# Mutating a minibinder against an RNA polymerase sigma factor

The target is an RNA polymerase sigma factor from Bacillota.

Target sequence: MEENDLDFTFSTGGEYELSQVIEIYGQPLLRYCHNILCDYFEAQDVVQTTFIKAYDRRKSFQVGTSLSAWLYRIAYNTCIDSLRKKKLLFFMPHREKKEASNFIGEDLKRALLSLRPEERALVFSRVIDEKTYEELERIYQIPSATLRKRYERAKKKLSKNLKEMNSYYRGLEETK

Starting binder: MSKKERIKRLVQKFLFGDVKNGSKNKEDFEKKMRKFGKEVKKKLIKRVVINDDDGDDEEEEKEKRKKKK

All structures and outcomes here are computed predictions, untested by experiment.

## Trial 1

Q: Binder Lys8 rests on target Gln48 and Ile52, and binder Phe36 on target Arg31 and Phe103. Would you expect arginine in place of Lys8, alanine in place of Phe36 and lysine in place of noncontacting Glu58 to loosen the binder's hold?

A: No, the predicted hold is about the same, so the starting design remains the reference, our best so far. Binder Arg8 only grazes target Gln48 and position 36 loses contact, suggesting that the old contacts contribute little.

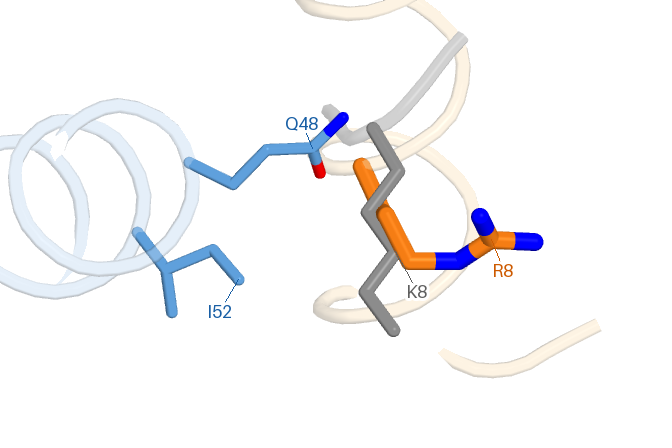
Arginine (orange) in place of binder Lys8 (gray), with target Gln48 and Ile52 (blue). In every panel, a dashed line is a polar contact in that particular model; the text counts only contacts that most of the models share.

## Trial 2

Q: What happens with asparagine in place of Asp52, histidine in place of Asp56 and methionine in place of Lys68? Both aspartates brush the target around Lys155, while the lysine has no steady partner.

A: Predicted binding is roughly unchanged. The new residues touch lightly at most, and a salt bridge from binder Asp57 to target Arg126 brings no evident benefit.

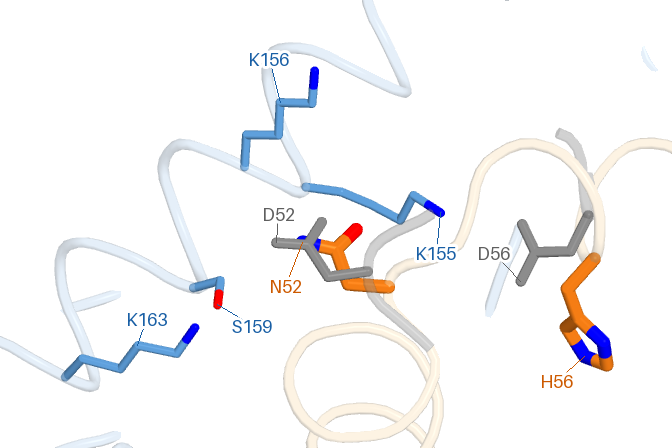
Asparagine and histidine in place of binder Asp52 and Asp56, with target Lys155 and Ser159.

## Trial 3

Q: Do histidine in place of Lys3, glutamate in place of Val40 and phenylalanine in place of Lys43 improve or spoil binding? On the target, the first position touches Tyr55, the second Phe103, Ile104 and Ile128, and the third Ile128 and Glu130.

A: They spoil predicted binding. Binder Glu40 pairs with target Arg31, but the salt bridge to target Glu130 disappears. That loss, or putting charge beside a hydrophobic patch, may be responsible.

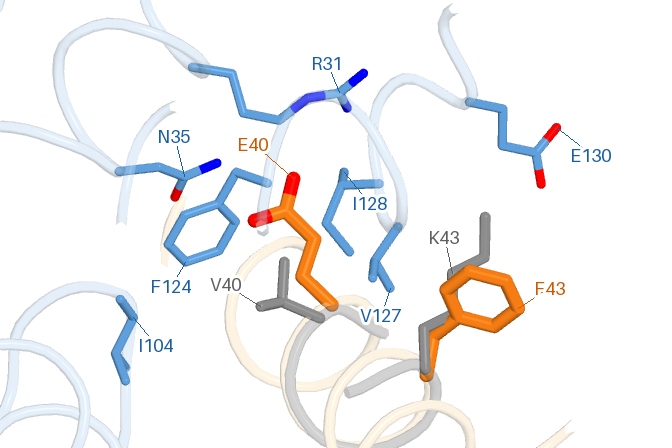
Glutamate and phenylalanine in place of binder Val40 and Lys43, with target Arg31, Ile128 and Glu130.

## Trial 4

Q: Binder Phe36 lies against target Arg31 and Phe103. Does leucine in its place, with glutamates in place of noncontacting Asp54 and Asp57, impair binding?

A: No, modelled binding is left intact. Leucine only skims target Arg31, again suggesting that this reference can spare the ring.

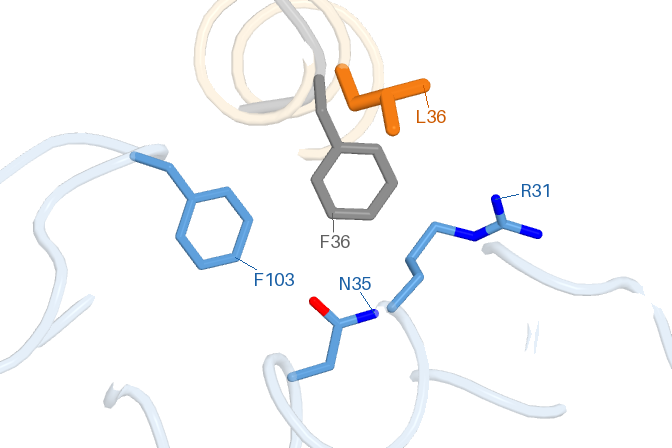
Leucine in place of binder Phe36, with target Arg31 and Phe103.

## Trial 5

Q: Is there an affinity gain from alanine in place of Asp57, isoleucine in place of Glu61 and histidine in place of Lys64? None of these third-helix residues steadily touches the target.

A: No, predicted affinity is about the same. Binder Ile61 reaches target Glu130, but a hydrocarbon probably gains little against a charged side chain.

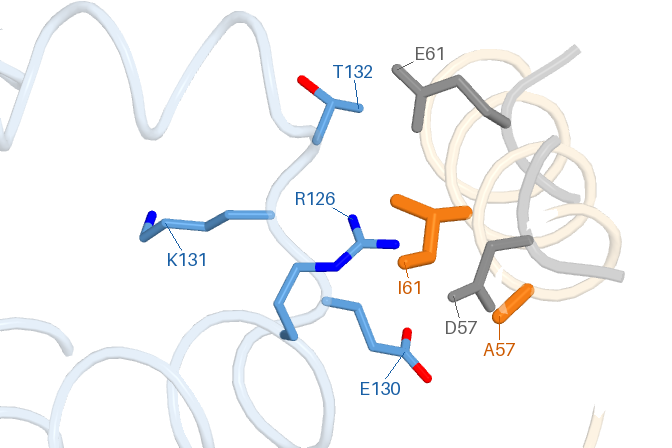
Isoleucine and alanine in place of binder Glu61 and Asp57, old binder overlaid on the new pose, with target Arg126 and Glu130.

## Trial 6

Q: Binder Phe16 touches target Leu30 and Gln44, and binder Lys43 pairs with target Glu130. Would leucine in place of Phe16, phenylalanine in place of Lys43 and lysine in place of noncontacting Glu61 loosen the hold?

A: Yes, the predicted hold loosens. The binder cannot be placed reliably, so contacts offer no explanation, although both setbacks so far share phenylalanine at position 43.

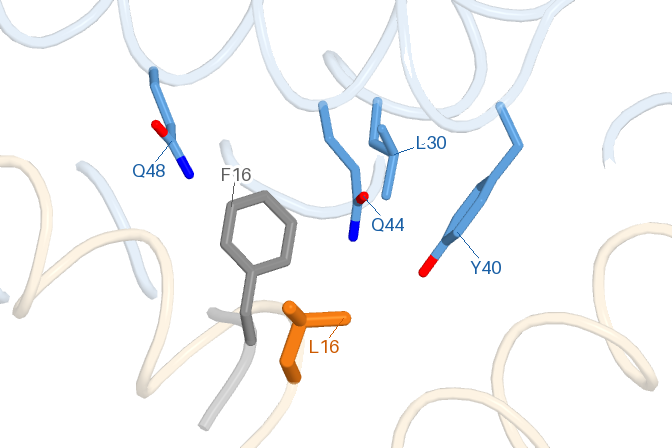
Leucine in place of binder Phe16, with target Leu30 and Gln44.

## Trial 7

Q: Binder Ile50 meets target Lys176, and binder Asp53 brushes target Lys155. What happens with glutamine in place of Ile50, tyrosine in place of Asp53 and arginine in place of noncontacting Glu61?

A: Predicted binding hardly moves. Glutamine settles on target Leu172, perhaps trading one peripheral contact for another, while the other two find no steady partner.

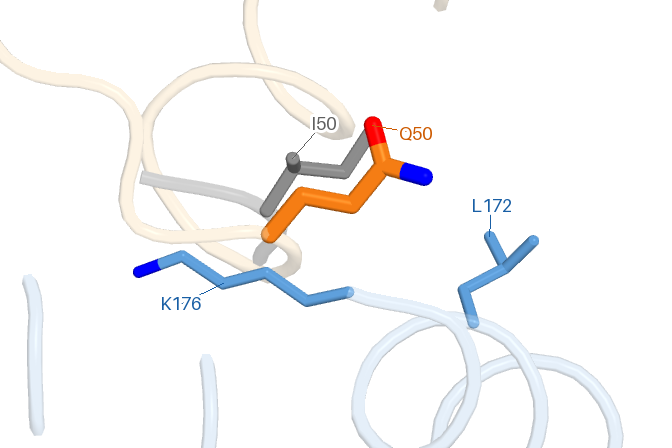
Glutamine in place of binder Ile50, with target Leu172 and Lys176.

## Trial 8

Q: Binder Lys41 touches target Leu108, and binder Arg47 touches target Val127 near Arg126. Do glutamate in place of Lys41, histidine in place of Arg47 and asparagine in place of noncontacting Lys68 improve or spoil binding?

A: Neither, the prediction suggests. Both contacts survive. Any relief of repulsion between the arginines may be offset by lost packing at binder Val40.

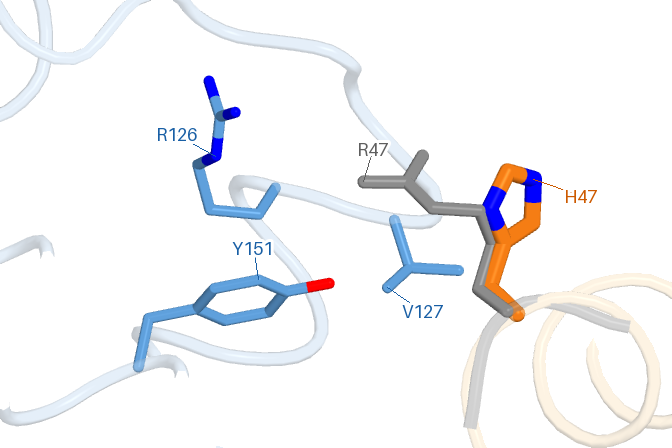
Histidine in place of binder Arg47, with target Arg126 and Val127.

## Trial 9

Q: Binder Lys4 leans on target Ile52, and binder Asp53 grazes target Lys155. Do alanine in place of Lys4, asparagine in place of Asp53 and glutamate in place of noncontacting Asp54 impair binding?

A: No, computed binding holds steady. Alanine scarcely reaches target Ile52, so that contact seems dispensable.

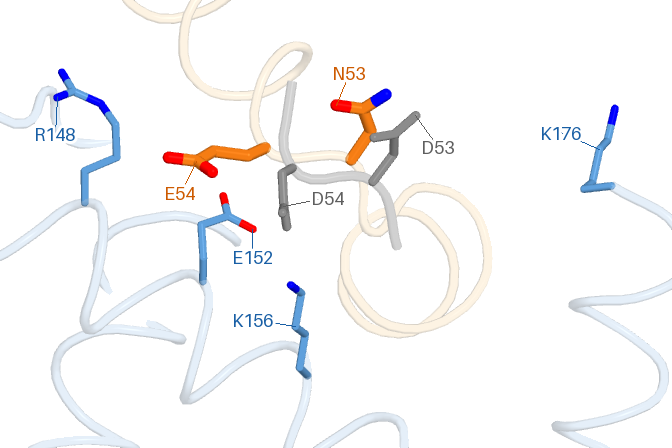
Glutamate and asparagine in place of binder Asp54 and Asp53, with target Arg148, Glu152 and Lys156.

## Trial 10

Q: Is there an affinity gain from valine in place of Leu15, tyrosine in place of Met33 and tyrosine in place of Leu44? On the target, the first position touches Gly26 and Gln27, the second His34 and Phe103, and the third Leu108 and Val127.

A: Yes, predicted affinity improves greatly, and this design becomes the reference.

Binder Tyr44 reaches further across a hydrophobic pocket, adding target Leu112, Val123, Ile128 and Leu158, and hydrogen-bonds to target Asn35. Binder Tyr33 adds target Leu30, Arg31 and Tyr40, plus a hydrogen bond to target His34. Binder Val15 gains target Leu30. The broad rings probably fill their sites better, though no single mutation can claim the credit.

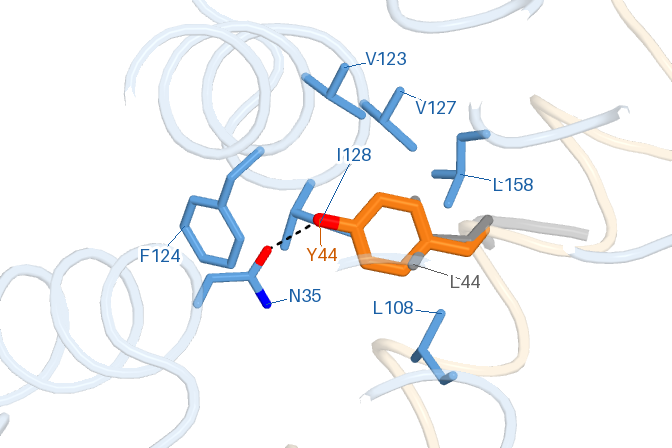
Tyrosine in place of binder Leu44, with target Asn35, Leu108, Val123 and Ile128.

## Trial 11

Q: Would alanine in place of Val11, leucine in place of Tyr33 and lysine in place of Arg47 loosen the hold? The valine touches target Ile22, Gln48 and Phe51, the tyrosine fills the site around target His34, and the arginine bonds to target Glu130 and Val127's backbone.

A: Yes, the predicted hold loosens sharply. Alanine hardly reaches its neighbors, leucine keeps only target Phe103, and lysine retains the salt bridge without the backbone bond. Underfilled sites are a likely cause.

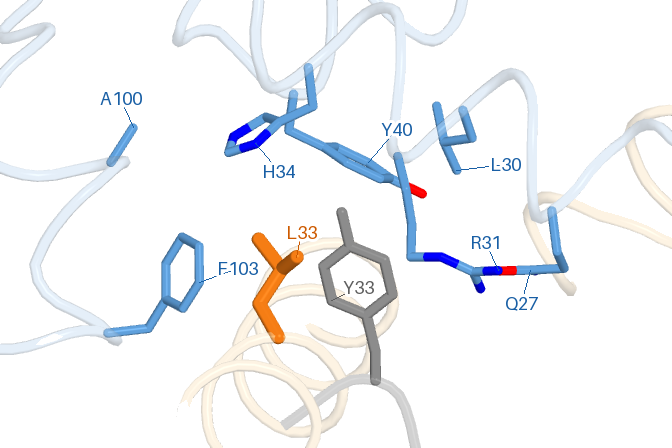
Leucine in place of binder Tyr33, with target Leu30, His34, Tyr40 and Phe103.

## Trial 12

Q: What happens with phenylalanines in place of Lys8 and Leu10, and leucine in place of Val48? On the target, the first position touches Gln48 and Ile52, the second Ser19 and Ile22, and the third Val127, Lys155, Leu158 and Ser159.

A: Predicted binding gets weaker. Binder Leu48 keeps the same partners, but binder Phe8 loses target Ile52, and backbone hydrogen bonds elsewhere disappear. Extra bulk may disturb the fit.

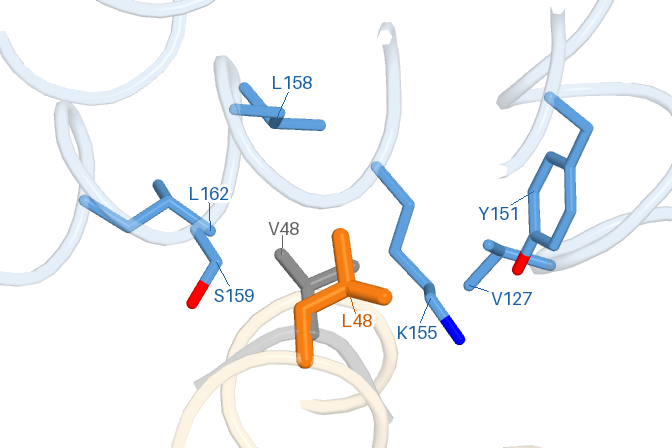
Leucine in place of binder Val48, with target Val127, Lys155, Leu158 and Ser159.

## Trial 13

Q: Do asparagine in place of Lys8, glycine in place of Phe36 and threonine in place of Tyr44 improve or spoil binding? The lysine touches target Gln48 and Ile52, the phenylalanine target Arg31, and the tyrosine the hydrophobic pocket.

A: They spoil modelled binding. Threonine merely brushes target Val127, glycine makes no steady contact, and the binder shifts. Emptying the pocket probably hurts, and glycine may also weaken the helix.

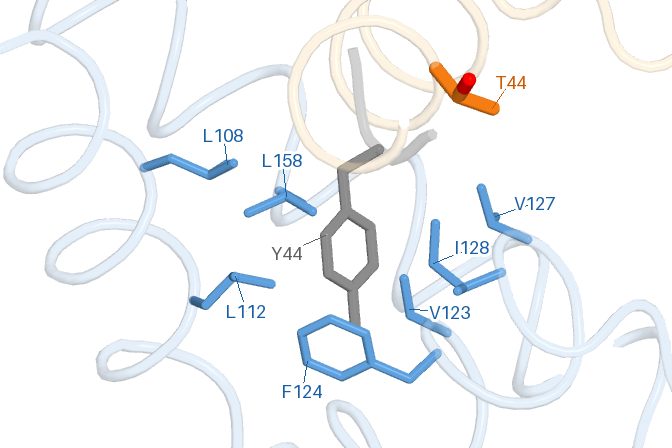
Threonine in place of binder Tyr44, with target Leu108, Val123 and Val127.

## Trial 14

Q: Do lysine in place of Phe36, methionine in place of Arg47 and serine in place of Val48 impair binding? The original residues' target partners include Arg31, Glu130 and Leu158, respectively.

A: Yes, predicted binding is badly impaired. The binder shifts, serine keeps only target Ser159, and methionine takes over the valine's other partners. Losing both the salt bridge and the valine's hydrophobic fit could explain the drop.

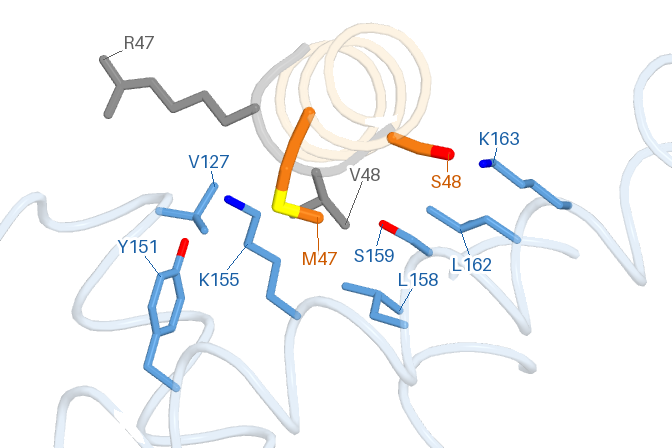
Methionine and serine in place of binder Arg47 and Val48, with target Val127, Lys155, Leu158 and Ser159.

## Trial 15

Q: Is there an affinity gain from histidine in place of Lys3, asparagine in place of Arg6 and alanine in place of Val48? The lysine and arginine pair with target Asp56 and Glu15, while the valine nestles by target Leu158.

A: No, predicted affinity falls. Both salt bridges vanish and alanine retains only target Lys155. Either kind of loss could matter.

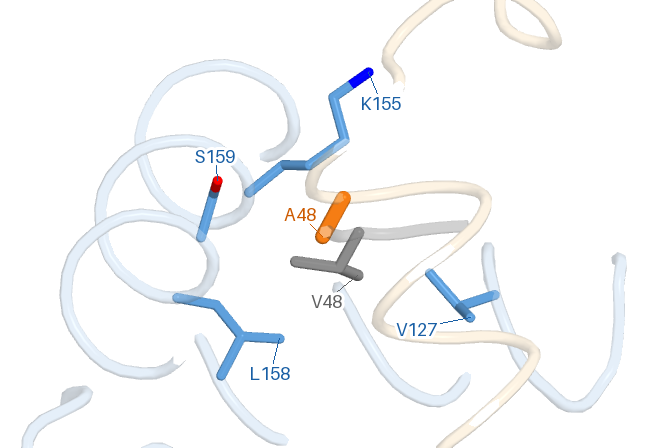
Alanine in place of binder Val48, with target Val127, Lys155 and Leu158.

## Trial 16

Q: Would lysine in place of Phe36, histidine in place of Tyr44 and tyrosine in place of Glu60 loosen the hold? The original residues meet target Arg31, the hydrophobic pocket and target Arg126, respectively.

A: Yes, the computed hold loosens. Although binder Tyr60 finds target Tyr133 and Arg148, histidine only grazes target Val127 and the binder shifts. A smaller, more polar ring seems ill suited to the pocket.

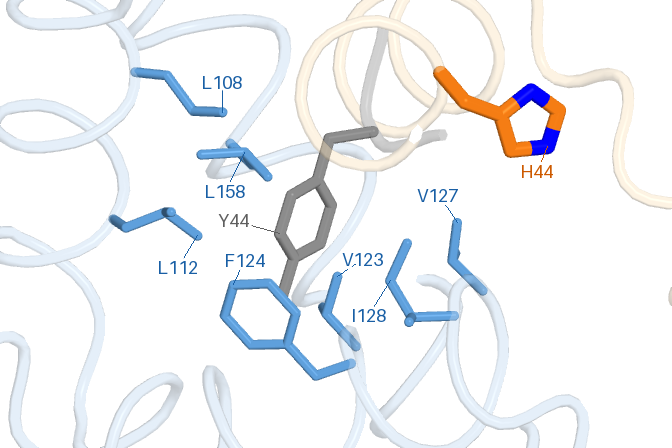
Histidine in place of binder Tyr44, with target Leu108, Val123 and Val127.

## Trial 17

Q: What happens with glutamate in place of Lys4, phenylalanine in place of Tyr33 and arginine in place of Lys41? On the target, the first position touches Ile52, the second hydrogen-bonds to His34, and the third meets Asp107 and Leu108.

A: Predicted binding improves, and all three mutations join the reference. Binder Phe33 keeps the ring's packing, so the hydroxyl appears unnecessary. Binder Arg41 keeps the salt bridge to target Asp107 and adds a hydrogen bond to target Tyr169, which may help. Binder Glu4 sits near the like-charged target Asp56 and may be just a passenger.

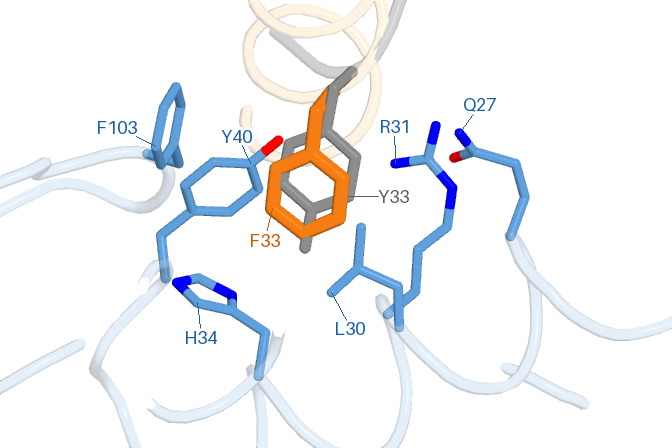
Phenylalanine in place of binder Tyr33, with target Leu30, His34, Tyr40 and Phe103.

## Trial 18

Q: Do arginine in place of Phe14, isoleucine in place of Val40 and methionine in place of Tyr44 improve or spoil binding? The phenylalanine touches target Ile22 and Glu23, the valine target Ile128, and the tyrosine the pocket and target Asn35.

A: They severely spoil predicted binding. Arginine pairs with target Glu23 but leaves target Ile22, while isoleucine adds target Ile104. Methionine stays in the pocket but misses target Asn35, Leu112 and Leu158. The lost rings probably outweigh the gains.

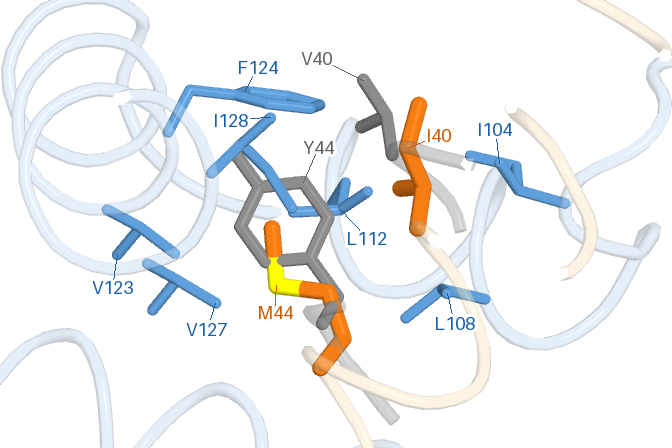
Methionine and isoleucine in place of binder Tyr44 and Val40, with target Ile104, Leu108 and Ile128.

## What this target wants

The best design comes from trial 17 and is predicted to bind far better than the start. Its mutations give it Glu4, Val15, Phe33, Arg41 and Tyr44.

Final binder: MSKEERIKRLVQKFVFGDVKNGSKNKEDFEKKFRKFGKEVRKKYIKRVVINDDDGDDEEEEKEKRKKKK

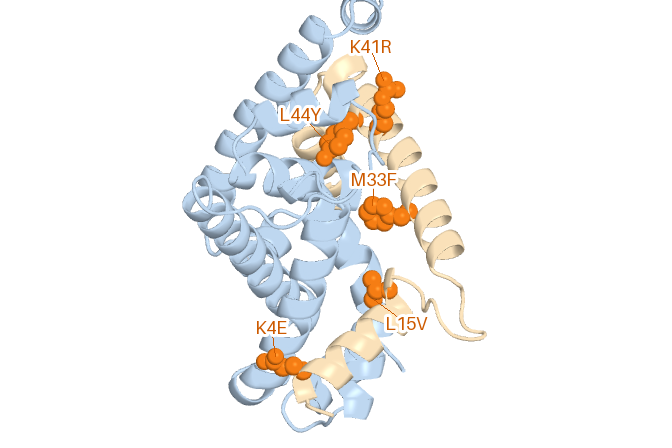
The final complex, with the target pale blue, the binder pale orange and the mutated side chains as orange spheres.

The predictions favor two aromatic anchors on the binder's second helix: phenylalanine or tyrosine at 33, against target His34, Tyr40 and Phe103, and tyrosine at 44, filling the hydrophobic pocket while bonding to target Asn35. They also favor keeping the binder's hydrophobic Val11, Phe14, Val15, Phe16 and Val48. Around these, positive side chains at binder positions 3, 6, 41 and 47 complement target Asp56, Glu15, Asp107 and Glu130.

Because mutations come in groups, individual effects remain inferences. Still, the predictions argue against shrinking either anchor, resizing binder Val48, or putting glutamate at 40 or phenylalanine at 43. Mutations in the binder's third helix and the loop before it bring no predicted gain, even when they add contacts.